A protein surface that mixes small nonpolar side chains with amides, hydroxyls and carboxylates poses a double problem: a binder must cover the hydrocarbon closely while compensating the polar groups for the water they lose. The site considered here, on an SDR family NAD(P)-dependent oxidoreductase from Pseudomonadota, is such a surface, formed mainly by helices and loops.

The target sequence is: MTTLNVIITGGFGALGSVVSQTFVEQGHKVCRVDVADTAPSDNPNGIDIGGLDLTRIEDCQRAIEECTQAFGGIDALINIAGGFSWETLEDGDLETWHKMHNINLATALTMTKAALPILKQSQSGRIINMGAVGALSADIGLGAYAASKAGIHRMTEALAKELADTTINVNAIMPTIIDTPNNRAAMPDADTRDWVSPHSIADLILFLASPQSHCVTGALIPVSRGGIAR

The starting binder is a nanobody of 114 residues: DVQLQESGGGLVQAGGSLRLSCAASGSSDRFLIMGWWRQAPGKEREFVARIYDDGSTLLADSVKGRFTISIDSAENTLALQMNRLKPEDTAVYYCFAIFDGTYWGQGTQVTVSS

Computed backbone of the complex, before any changes:
């Protein structure tokens, strides 16, 4: 039984918390990092680092150093940090485009760059990014969001090829709408039957972080089945 | 903001039973995960049990067959039924819940005397 040492960005939010719980209940060690100030959240067998600006390389390097010191190594980076926007170009603000780029793409790029040296020391390093099905073909109001998530898709593909001579795999999952409290609050009239369960996403991330997924790299994996229990 | 309040801890003899409860307040949304962790003196906190919003459960190997986790959806109250208690079960038991993030209760002491 191989214990994984894992870093999760956006780790204090709904999806990050579900993913973290999924890993710790399997006996893995989790470091959760987030821009949010330190919550009074205990992270059994792991650590929490809040108040970070993940667009800054110095903050990402500090998080890597703290997690490495606590665990002795890092096997997986899970880039969950991100956000959503909806506004038309005409009625919207260009700052929204910068914001989406920063929170969805720059965070993942910067943290990944900081983590590469330690991930190369793992027997089975893993980088797992959050894309979006909505970034494959953008709809009205999704320009800023979809552009940033399309950047994640291109980053995933390019980096997987750059790392082909290593043991590191780089993959992205592309969910449709994820069934979280924030999404329900933002879309109170929506039919949620087709929304993707955070538990299903966490199960896929767990597989992609494992040595058993060694043959999967450079993939953009659609995740679109709703909360049908089986 | 979500608040978790545990109750039901106490002293019990080995072989006995206790039922812990955890009431969640301060959120209008459904939980994603609720569960229990515990911390024995001088040890790291360890996972005990959790339940998903779809009702599926997981229990740690050390408590399988003795503990049952459930939720009363009418009262938003998590319960942990602990049967055939052993001295090794002595710990502070913490309720946790995931809504828009992770929340912890203050803990309730369970002491199992031999």

Residues are numbered sequentially along each chain, without an antibody numbering scheme. All structures and mutational effects described here come from computation, and none has been measured experimentally. Each round makes one mutation in the current lead, which is initially the starting nanobody.

The first round makes Phe96Thr in the binder's CDR3, and predicted affinity falls sharply. The phenylalanine ring lies against Gln21 on a target helix, whereas the threonine variant cannot be placed reliably on the target. A short, branched side chain probably cannot replace the broad face that the ring offers the glutamine.

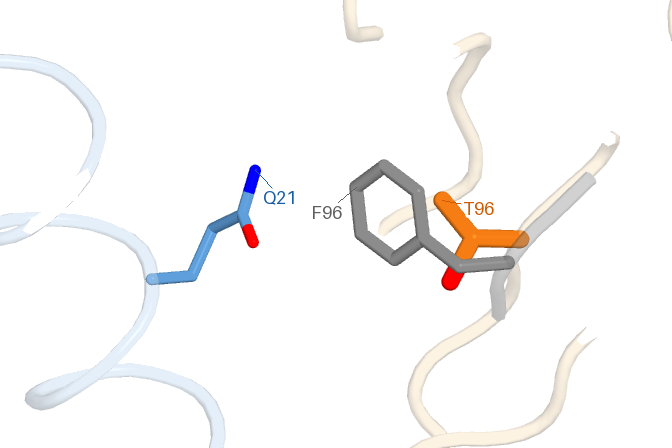
Phe96Thr beside target Gln21, with the old side chain in gray, the new one in orange and the target in blue. In every panel, a dashed line is a polar contact in that particular model; only those that persist from model to model count as bonds in the text.

Thr102Asn, also in CDR3, is predicted to diminish binding greatly. The threonine forms a hydrogen bond with target Ser17, and with asparagine the modelled complex becomes uncertain. Since an amide can also form hydrogen bonds, the loss suggests that the reach and geometry of the polar group matter.

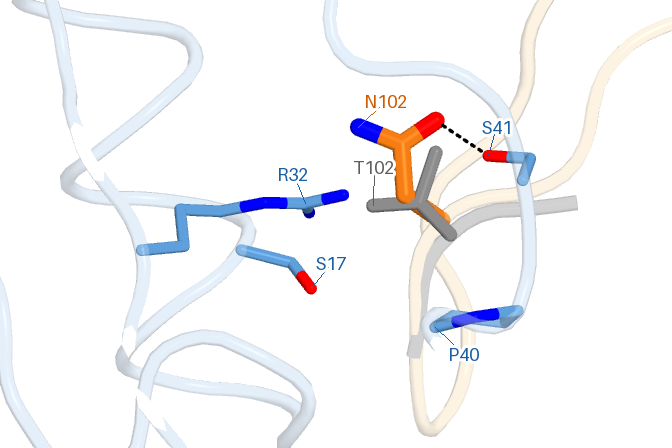
Thr102Asn with target Ser17, Arg32, Pro40 and Ser41.

At the neighbouring position, Gly101Leu brings a steep fall in predicted affinity. The glycine only grazes target Phe12, Gly13, Ala14 and Ser17, and no dependable arrangement emerges for the leucine variant. There may be no room for a side chain here, or CDR3 may need a backbone conformation that glycine adopts more easily.

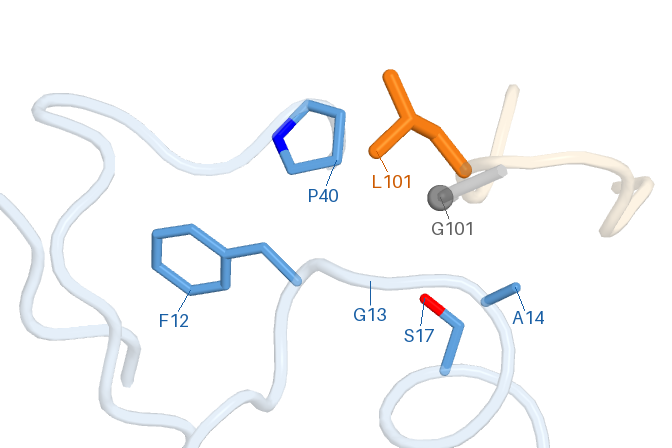
Gly101Leu near target Phe12, Gly13, Ala14 and Ser17.

The fourth round makes Leu58Arg in CDR2, and predicted affinity falls. Leucine rests against target Glu25; arginine keeps that contact and adds a salt bridge, while the binder's Glu44 and Arg45 gain contacts with target Asn45. These gains do not explain the result. One possibility is that a second positive charge is poorly accommodated where the binder's Arg50 already pairs with Glu25.

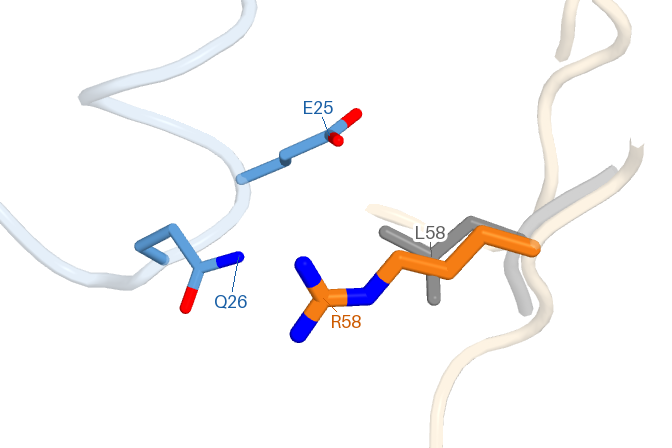
Leu58Arg with target Glu25 and Gln26.

Back in CDR3, Phe96Gln is predicted to diminish binding severely. Glutamine is longer than threonine and could in principle hydrogen-bond with target Gln21, yet it too leaves the nanobody without a well-defined position. Both replacements are consistent with a need for a large, nonpolar surface against this target residue.

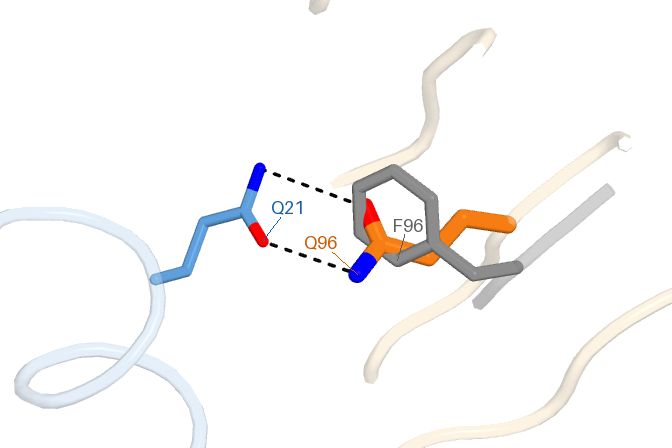
Phe96Gln beside target Gln21.

With Arg30Glu in CDR1, predicted affinity rises. The arginine has no persistent contact with the target, and the glutamate merely brushes target Pro181, so direct contacts offer little explanation. The charge reversal may alter the loop's conformation or its longer-range electrostatics. This variant becomes the current lead.

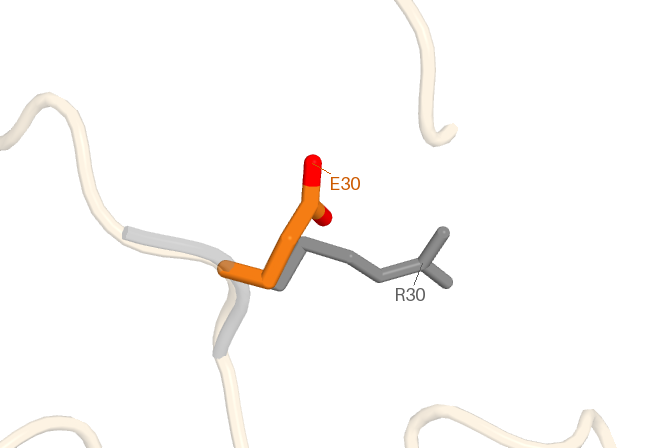
Arg30Glu, with no target residue close enough to be drawn.

The seventh round adds Tyr52Arg in CDR2, which is predicted to boost binding. Tyrosine lies against target His199, and arginine preserves that contact while forming a salt bridge with target Asp203, one helical turn away. The binder's Thr102 also gains a backbone hydrogen bond to target Ser17. Unlike the arginine tried at position 58, this one reaches a carboxylate that had no partner in the binder, which may explain the benefit. The current lead now carries both Arg30Glu and Tyr52Arg.

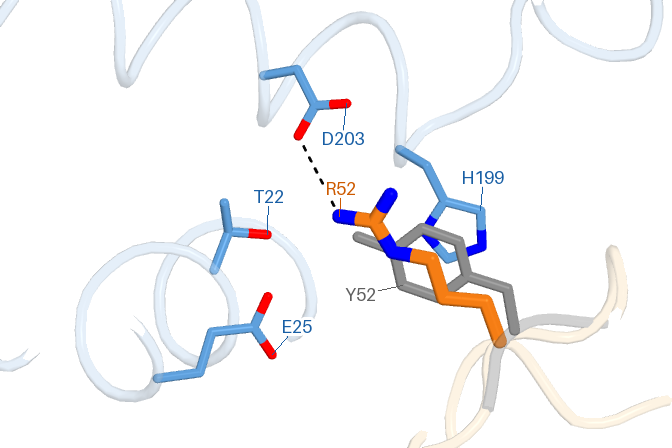
Tyr52Arg among target Thr22, Glu25, His199 and Asp203.

Asp29Ser in CDR1 leaves predicted affinity essentially unchanged. Either side chain sits against target Pro181, suggesting that this contact does not depend on a negative charge. The current lead retains aspartate.

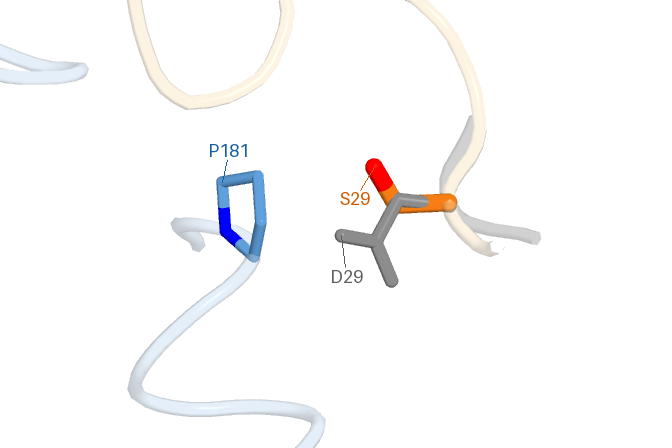
Asp29Ser beside target Pro181.

In CDR3, Phe99Leu makes no appreciable difference to predicted binding. Phenylalanine only skims target Ala14 and Pro181, while leucine meets Pro181 more fully. However, the binder's Asp29 loses its own contact with that proline, and two hydrogen bonds disappear: one from the binder's Thr102 backbone to target Ser17, the other from its Trp104 to target Ser41. The gain and losses may cancel, and the mutation is not carried forward.

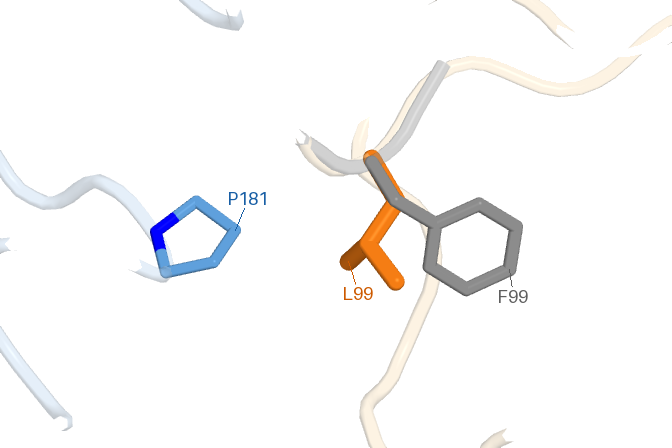
Phe99Leu beside target Pro181.

The tenth round makes Ile98Leu, also in CDR3, and predicted affinity falls by a wide margin. Isoleucine fits against target Ser17, Val18 and Gln21, whereas leucine keeps only the first two. Elsewhere, the backbone hydrogen bond between binder Asp100 and target Ala14 is lost, as are the contacts of binder Ile33 with target Val18 and binder Asp29 with target Pro181. A new contact appears between binder Thr102 and target Ser41. Moving a single methyl branch thus seems to shift how both CDR3 and CDR1 sit on the target.

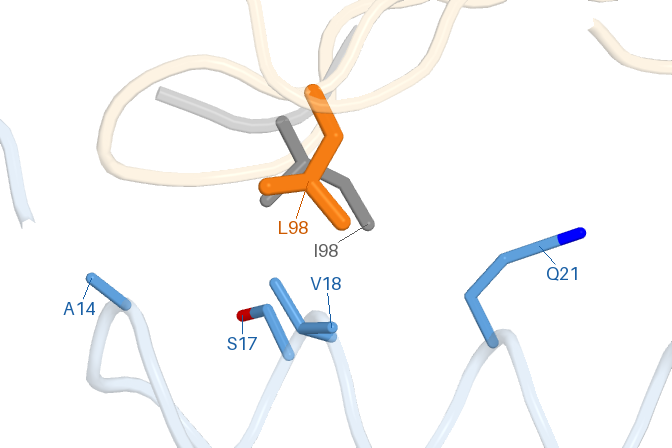
Ile98Leu with target Ala14, Ser17, Val18 and Gln21.

Leu32Asp in CDR1 is predicted to diminish binding drastically. The leucine covers target Val18 and Pro198 while its backbone hydrogen-bonds to target His199; the aspartate variant gives no trustworthy complex. The likely cause is the cost of stripping water from a carboxylate to place it against hydrocarbon.

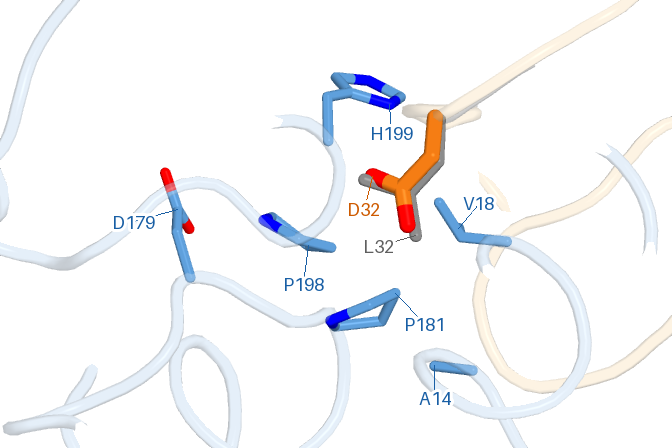
Leu32Asp, laid onto the earlier design's pose, near target Val18, Asp179, Pro198 and His199.

Returning to CDR2, the next round makes Leu58Ser, and predicted affinity falls. Serine scarcely reaches target Glu25, against which leucine rests. As arginine also does worse here, the position appears to prefer a medium-sized nonpolar side chain, perhaps to cover the methylene groups of the glutamate.

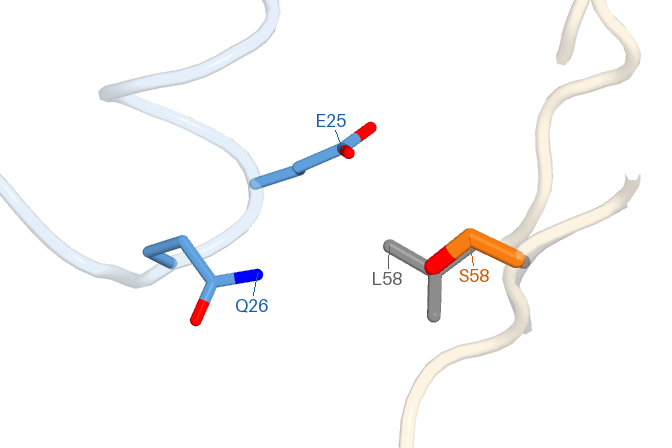
Leu58Ser with target Glu25 and Gln26.

Arg50His, in the same CDR, produces a large fall in predicted affinity. In the current lead, arginine lies along target Glu25 and forms a salt bridge with it, but with histidine the binding geometry is unresolved. Histidine is shorter and mostly uncharged at neutral pH, so it probably cannot sustain the ion pair.

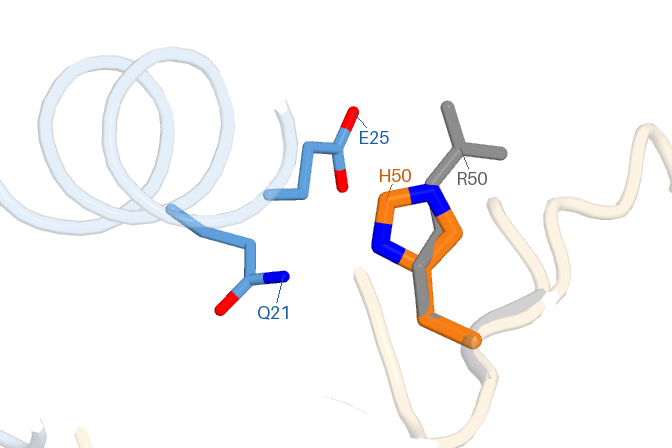
Arg50His, laid onto the earlier design's pose, with target Gln21 and Glu25.

The fourteenth round reverses a CDR2 charge with Arg52Glu, which is predicted to diminish binding. Glutamate still contacts target His199, but the salt bridge to target Asp203 is gone, and the binder's Arg50 no longer lies as closely along target Glu25. Tyrosine, arginine and glutamate all reach His199, so the advantage of arginine most plausibly comes from its charge complementing Asp203. Arginine is retained.

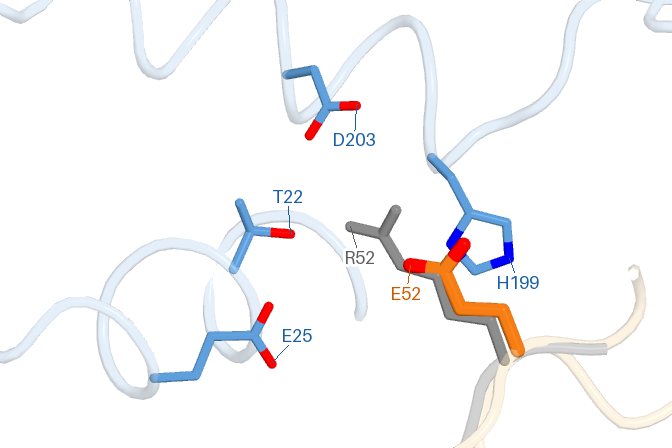
Arg52Glu among target Thr22, Glu25, His199 and Asp203.

The best design overall combines Arg30Glu and Tyr52Arg. Its predicted affinity is far higher than that of the starting nanobody, and its interface is modelled with confidence.

Its sequence is: DVQLQESGGGLVQAGGSLRLSCAASGSSDEFLIMGWWRQAPGKEREFVARIRDDGSTLLADSVKGRFTISIDSAENTLALQMNRLKPEDTAVYYCFAIFDGTYWGQGTQVTVSS

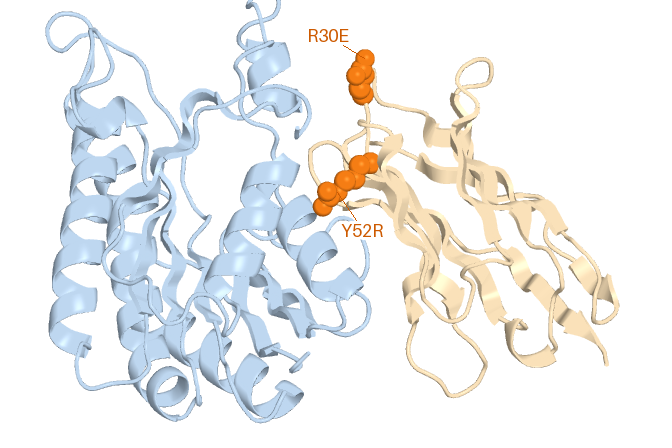
The whole final complex, with the target in pale blue, the binder in pale orange and the side chains introduced by Arg30Glu and Tyr52Arg as orange spheres.

Against this target, the predictions favor a closely fitted nonpolar centre: the binder's Leu32 over target Val18 and Pro198, its aromatic Phe96 against Gln21, and its β-branched Ile98 along Ser17, Val18 and Gln21. Beside that centre, they favor keeping the minimal Gly101 and the hydrogen-bonding Thr102 in CDR3. The target's acidic side is best matched by long, positive side chains at binder positions 50 and 52, paired with Glu25 and Asp203 respectively, with leucine at 58. Glutamate is preferred to arginine at binder position 30 for reasons that remain unclear, while positions 29 and 99 tolerate the one substitution tried at each. The binder's Ile33, Asp53 and Asp100 and its framework residues Trp37, Arg45, Phe47 and Trp104 also contact the target, although their preferences are untested. The predictions weigh against polar or charged replacements in the nonpolar centre, bulk at position 101, a negative charge facing target Asp203, and a second arginine at target Glu25. Where the fit is close, as at binder position 98, they disfavor even the exchange of isoleucine for its isomer, leucine.